Nanobody mutants against an antitoxin

The target was the antitoxin component of a toxin-antitoxin system: MYKKNRNIIQFAYDIEECINEVIEEVNGIEYVEFAADKKLIGYVERQLEKIGEAITQIQKLDKNILLQSYNEISYWENIKGMRNRLIHEYWGTSIEMVYEVSLYELEELLEYIKQVRNNVINTN

The starting nanobody, numbered sequentially along its chain, was: EVQLVESGGRLVRTGGSLRLSCAASGYTFSPGHVGWFRQAPGKEREVVAAIGAVFGSQWYADSVKGRFTISRDNAKNTVYLQMNSLKPEDTAVYYCARFEVRLSDIPNPNVKKYWGQGTQVTVSS

Structure prediction before any mutation:
Amino acid sequence: MYKKNRNIIQFAYDIEECINEVIEEVNGIEYVEFAADKKLIGYVERQLEKIGEAITQIQKLDKNILLQSYNEISYWENIKGMRNRLIHEYWGTSIEMVYEVSLYELEELLEYIKQVRNNVINTN
Amino acid sequence: EVQLVESGGRLVRTGGSLRLSCAASGYTFSPGHVGWFRQAPGKEREVVAAIGAVFGSQWYADSVKGRFTISRDNAKNTVYLQMNSLKPEDTAVYYCARFEVRLSDIPNPNVKKYWGQGTQVTVSS
Repeated sequence: MYKKNRNIIQFAYDIEECINEVIEEVNGIEYVEFAADKKLIGYVERQLEKIGEAITQIQKLDKNILLQSYNEISYWENIKGMRNRLIHEYWGTSIEMVYEVSLYELEELLEYIKQVRNNVINTN
Repeated sequence: EVQLVESGGRLVRTGGSLRLSCAASGYTFSPGHVGWFRQAPGKEREVVAAIGAVFGSQWYADSVKGRFTISRDNAKNTVYLQMNSLKPEDTAVYYCARFEVRLSDIPNPNVKKYWGQGTQVTVSS
């Protein structure tokens, strides 16, 4: 299954790139400044959507590979569902969720995704 | 403002199980990490478990890993702590708190927390 594994590795790299872009753009930005920057908010939301799409593609290729890295299905489902949660939340609450994710939750996801990529590489 | 209400503490036997609840209520719900802390008589309050606000990643103190499970039901604004294989050393008042730090930083953050009143768990021999 070289093609399947290569595709999983590429999606993992795509997620890592999205995460690193968000972390870099939000670093050192206080909530009041973030909430006033609609362009930055839109950029971060786009990156979160791309992350969720890539996770979906990884699961289609191997339904268990994400669970080998972090064994809670609801975690991965919450990431995939992020866009719908942002659309359906109240004003202010969705901006707070985006800021919270960007500052406090993406670094852990980055480590889990690196482990997925490494696990696939090491089984070749 | 977020108000936290713990419930479910009671007397149980060694080896028993118990589920604690931390209900968040208030005028404005805001996301935040929620942690369970405990304070045994004569000891400092210590963090037991925590759960991430949005993605829901989990952290556990070494003393409870494999025995306790934290979970979150955002539709009910409630965080749970499932406590299995209870030991007398788990006897404590259990508190929930909301705080704004990375889960990896929880053991030592000096951040603003919103505390509940606590719920007593007593594990007998």

All structures and binding effects were computed predictions, not measurements.

The first mutant put leucine in place of the binder's Ser57 and phenylalanine in place of Gln58. The serine had packed against target Tyr75 and hydrogen-bonded to Glu108, while the glutamine's backbone bonded to target Tyr70. In our computational screen, the pair was predicted to leave binding essentially unchanged. New packing against target Tyr70, Glu72, Glu108 and Tyr112 perhaps only offset the lost serine bond.

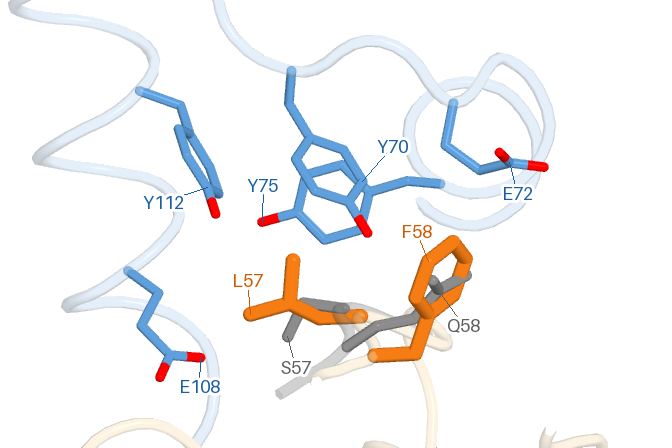
Leu57 and Phe58 near target Tyr70, Glu72, Tyr75 and Glu108, with old side chains gray, new ones orange and target residues blue. Throughout, dashed lines are the polar contacts of just the one model drawn; the text counts only contacts that most of the models share.

Asparagine went in place of binder Phe55, which had nestled among target Tyr75, Ile79, Met82, Val101, Glu105 and Leu106. This edit was expected to reduce affinity sharply. No reliable pose emerged, probably because a small polar group could not fill this largely hydrophobic site.

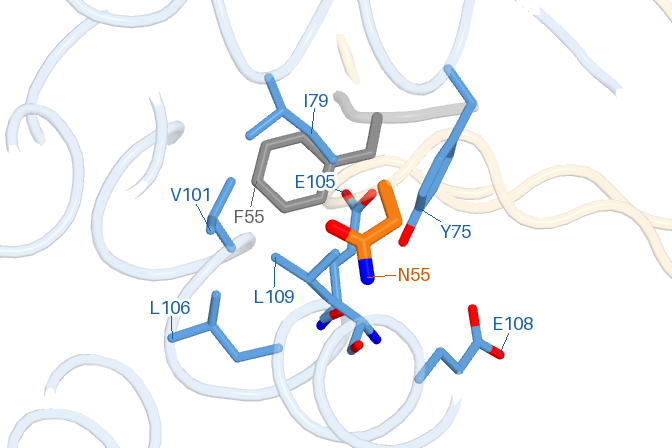
Asn55 overlaid on the parent's pose, near target Tyr75, Ile79 and Val101.

Next came asparagine in place of binder Val54 and phenylalanine in place of Gly56. The valine had rested against target Met97 and Val101; the glycine had only grazed the target. Predicted binding trailed far behind that of the parent, the best design so far. The complex could not be modelled confidently, and either lost hydrophobic contact or added bulk might have been responsible.

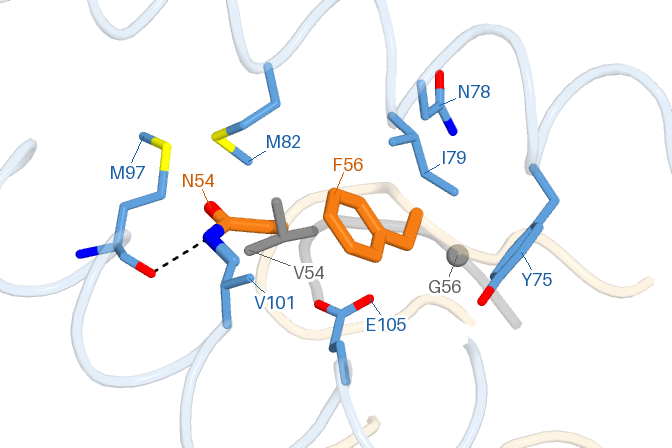
Asn54 and Phe56 with target Asn78, Met97 and Val101.

Another mutant had asparagine in place of binder Gly52, which had brushed target Glu105, and alanine in place of Val54. The screen predicted similar binding. Asn52 hydrogen-bonded to target Glu108 while Ala54 lost contact with target Val101, possibly an even trade.

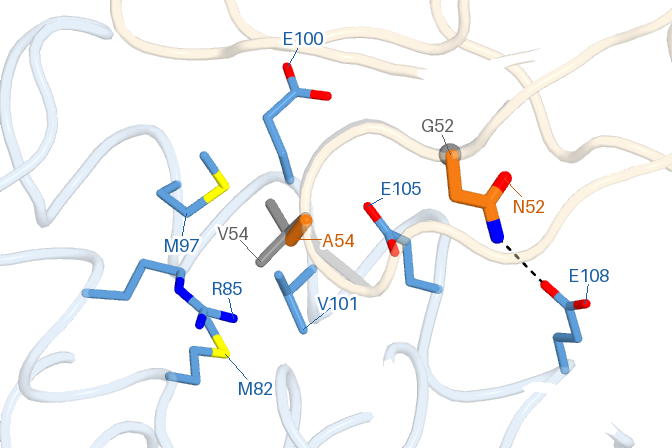
Asn52 and Ala54 near target Met97, Val101, Glu105 and Glu108.

Isoleucine went in place of binder Gln58, the backbone partner of target Tyr70. Incorporating it was not expected to alter affinity. The bond survived, as might be expected of one made by the main chain.

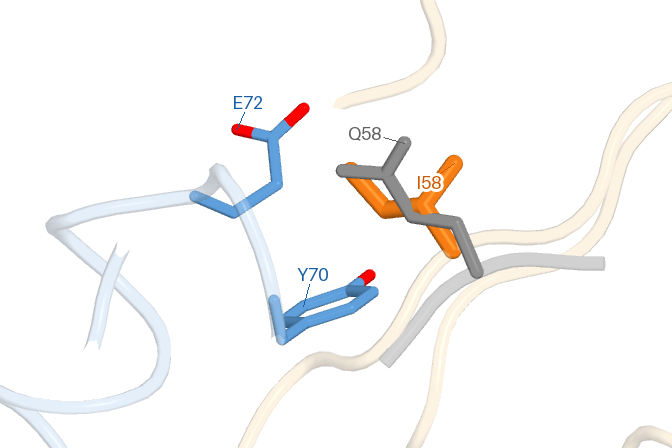
Ile58 beside target Tyr70 and Glu72.

Leucine was tried in place of binder Gly56, which had skimmed target Tyr70, Tyr75 and Glu105. Modelled binding resembled the parent's. The leucine scarcely reached target Asn78 and Glu105, apparently finding little surface to bury.

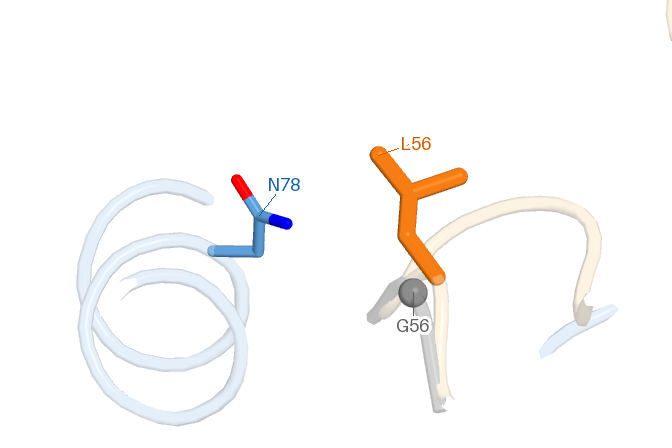
Leu56 near target Asn78.

The next mutant carried asparagine in place of binder His33, which had lain against target Tyr104 and Glu105, and glycine in place of Ser57, the partner of target Tyr75 and Glu108. Binding was predicted to stay about level. Both positions kept only glancing contacts, suggesting that these side chains were dispensable or that opposing effects cancelled.

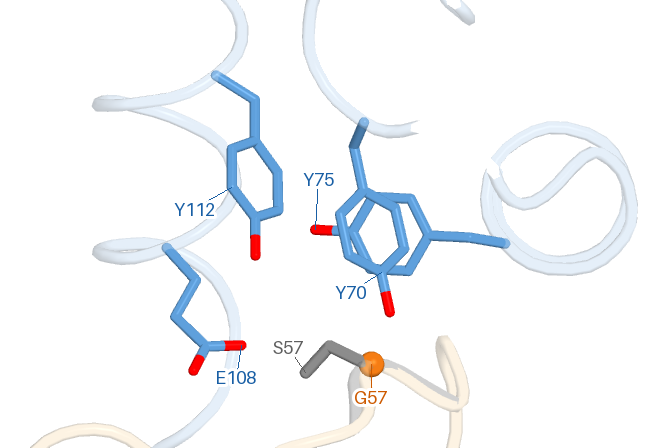
Gly57 near target Tyr70, Tyr75 and Glu108.

Tryptophan went in place of the binder's loosely contacting Gly56. This edit was expected to have little effect on affinity. Even this large ring hardly met the target, although binder Phe55 lost its contacts with target Asn78 and Leu106. Position 56 seemed to tolerate bulk without using it.

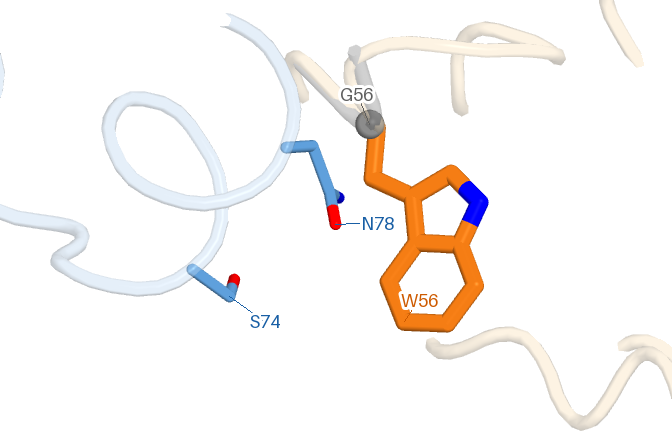
Trp56 near target Ser74 and Asn78.

Threonine in place of binder Gln58, bonded to target Tyr70, accompanied valine in place of binder Glu100, which had grazed target Tyr104. Computed binding was comparable to the parent's. Thr58 added a hydrogen bond to target Glu72, and the valine gained packing and a backbone bond with target Tyr104. Binder Ala53 lost its backbone bond to target Glu105, perhaps cancelling these gains.

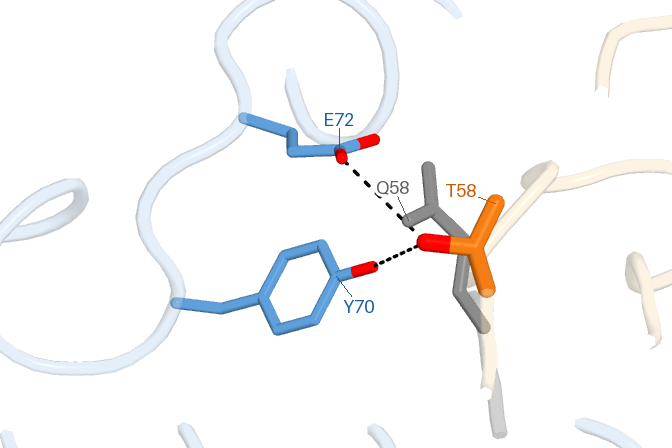
Thr58 beside target Tyr70 and Glu72.

Tryptophan was tried in place of binder Leu103, which had just reached target Glu108. The screen predicted no real change, so the starting design remained the parent. The ring packed against that glutamate and hydrogen-bonded to it; the contacts did not explain the lack of benefit.

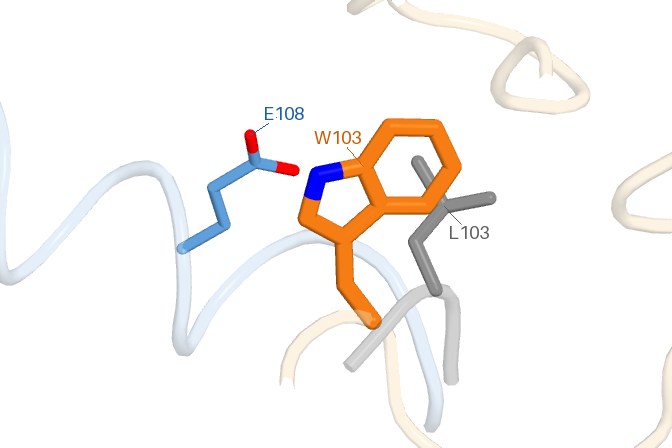
Trp103 beside target Glu108.

Alanine went in place of binder Gly52, near target Glu105, and leucine in place of Gln58, bonded to target Tyr70. Together they were expected to boost affinity, and this mutant became the parent. Leu58 kept the backbone bond and leaned against target Glu72, Ala52 still made little contact, and Phe55 lost touch with target Leu106. Added packing or a stiffer loop may have helped, but neither edit was tested alone.

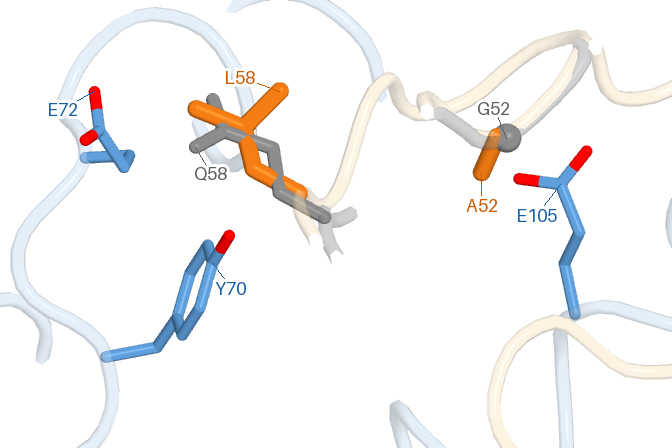
Ala52 and Leu58 with target Tyr70, Glu72 and Glu105.

Glycines went in place of binder Val101, which had brushed target Tyr104, and binder Pro107, which had no lasting contact. Predicted binding surpassed the parent's, and both edits were carried forward. Neither glycine gained contacts, though Phe55 regained target Leu106 and binder Glu100 lost packing against target Tyr104. The contacts offered no clear explanation; a more flexible CDR3 loop was one possibility.

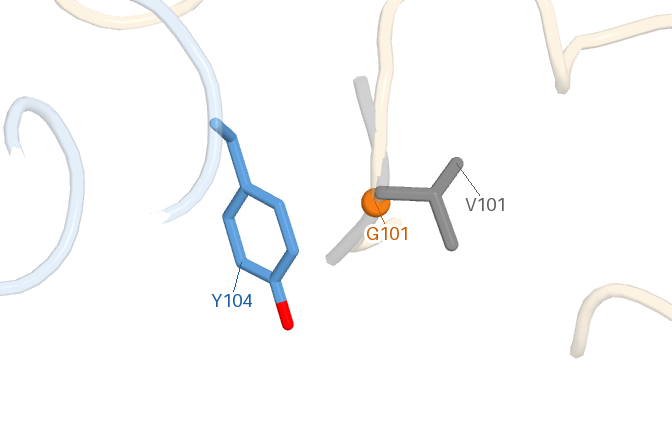
Gly101 near target Tyr104.

Serine went in place of binder Phe55, in the hydrophobic site, and tyrosine in place of Ser57, which had contacted target Tyr70, Tyr75 and Glu108. In the screen, the pair was predicted to weaken binding greatly. Ser55 kept the backbone bonds but lost target Ile79, Met82, Val101 and Leu106, while Tyr57 traded a hydrogen bond for broader packing. As with Asn55, losing the phenyl ring was the likely cause.

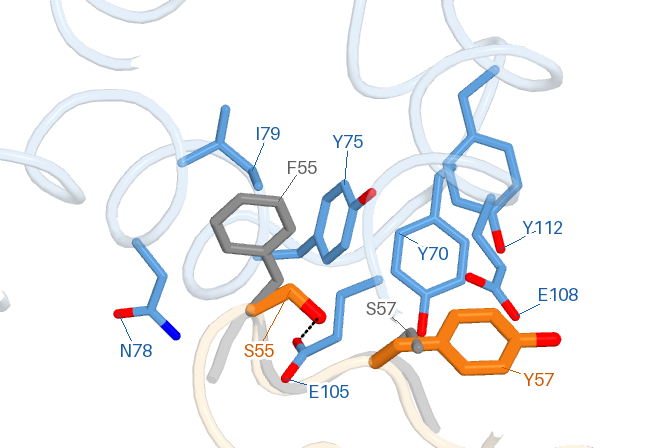
Ser55 and Tyr57 near target Tyr75, Ile79, Glu105 and Tyr112.

Glycine in place of binder Ser57 was paired with threonine in place of Leu58, which had rested against target Glu72. Incorporating both was expected to reduce affinity. Gly57 gave up the bond to target Glu108 and the packing against Tyr70 and Tyr75, and Thr58 exchanged its packing for another bond to target Tyr70. Both residues had been tolerated in other combinations, so the cost may partly have reflected removing leucine.

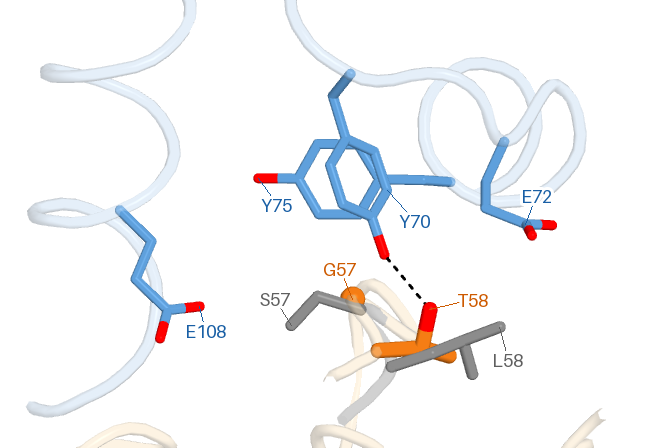
Gly57 and Thr58 near target Tyr70, Glu72, Tyr75 and Glu108.

Threonine went in place of binder Ala52, near target Glu105, and aspartate in place of Val54, which had touched target Met97, Glu100 and Val101. Modelled binding fell below the parent's. Thr52 hydrogen-bonded to target Glu105, but Asp54 brought a negative charge close to target Glu100 and Glu105, making repulsion a plausible cause.

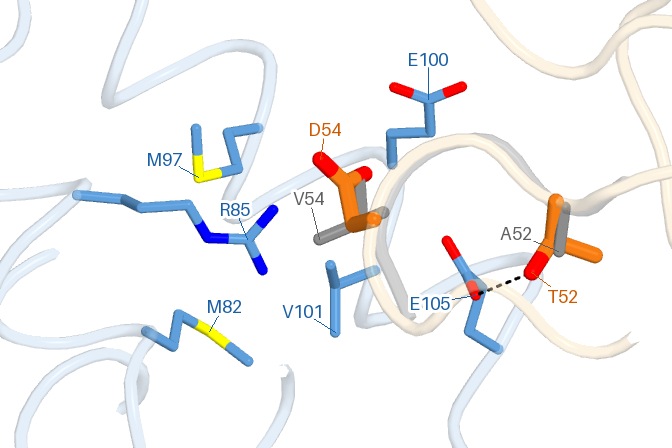
Thr52 and Asp54 near target Met97, Glu100 and Glu105.

Glycine went in place of binder Ala53, which had packed against target Glu100, and glutamine in place of the lightly touching Gly56. The screen predicted about the same binding. Neither new residue made much contact, and binder Val54 and Phe55 shed packing against target Glu100 and Leu106 respectively, suggesting that those contacts were secondary.

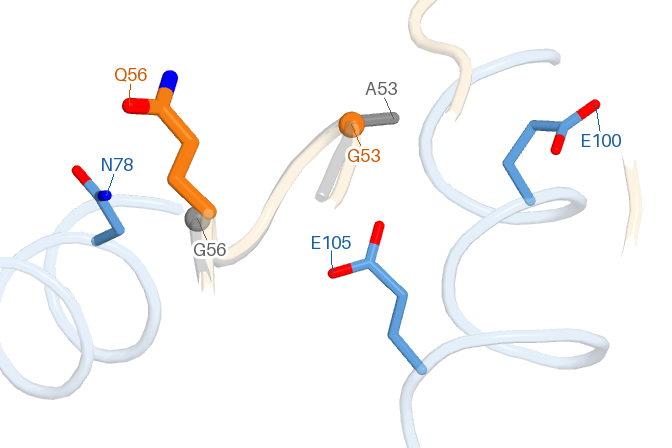
Gly53 and Gln56 near target Asn78, Glu100 and Glu105.

Asparagine was tried alone in place of binder His33, which now lay against target Glu105. The edit was expected to raise affinity and was kept. Asn33 only skimmed the target, but binder Ala52 settled against target Glu105 and binder Arg102 against target Tyr104. The smaller residue may have let these approach more closely, a benefit perhaps hidden earlier by Gly57 or the different parent.

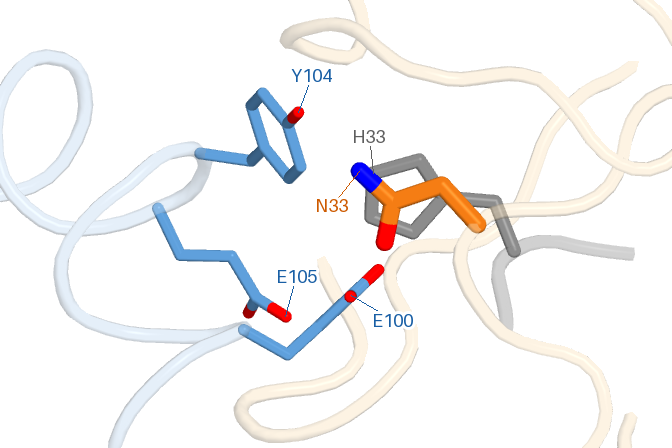
Asn33 near target Glu100, Tyr104 and Glu105.

The best design combined Asn33, Ala52, Leu58, Gly101 and Gly107, had a confidently modelled interface, and was predicted to bind far better than the start: EVQLVESGGRLVRTGGSLRLSCAASGYTFSPGNVGWFRQAPGKEREVVAAIAAVFGSLWYADSVKGRFTISRDNAKNTVYLQMNSLKPEDTAVYYCARFEGRLSDIGNPNVKKYWGQGTQVTVSS

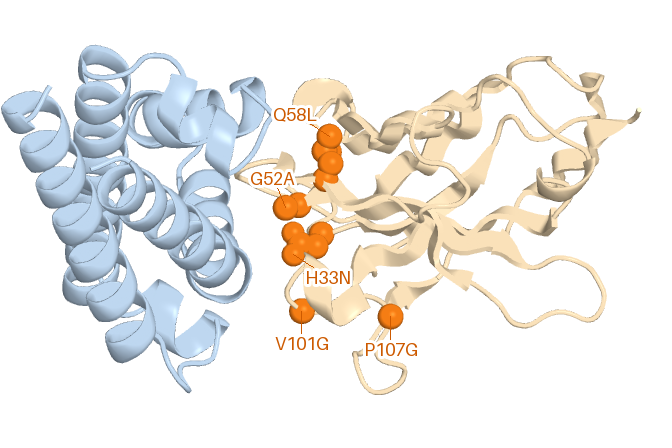
The final complex, with the target pale blue, the binder pale orange and the changed side chains as orange spheres.

Overall, the predictions favored an interface carried by the binder's CDR2 loop. Phe55 supplied a large hydrophobic ring among target Tyr75, Ile79, Met82, Val101 and Leu106, and Val54 a small nonpolar group beside target Met97, while the backbone of binder residues 53 to 55 bonded to target Glu105. Around this core, binder Ser57 bonded to target Glu108, binder Leu58 met target Tyr70 and Glu72, and binder Arg102 formed a salt bridge with target Glu107.

On the binder, the predictions also favored alanine at 52 together with leucine at 58, paired glycines at 101 and 107, and, in that background, asparagine at 33. Extra bulk at 56 or 103 brought no predicted gain. The edits to avoid were small polar residues at 55 and, less certainly, polar or acidic ones at 54, beside the target's glutamates.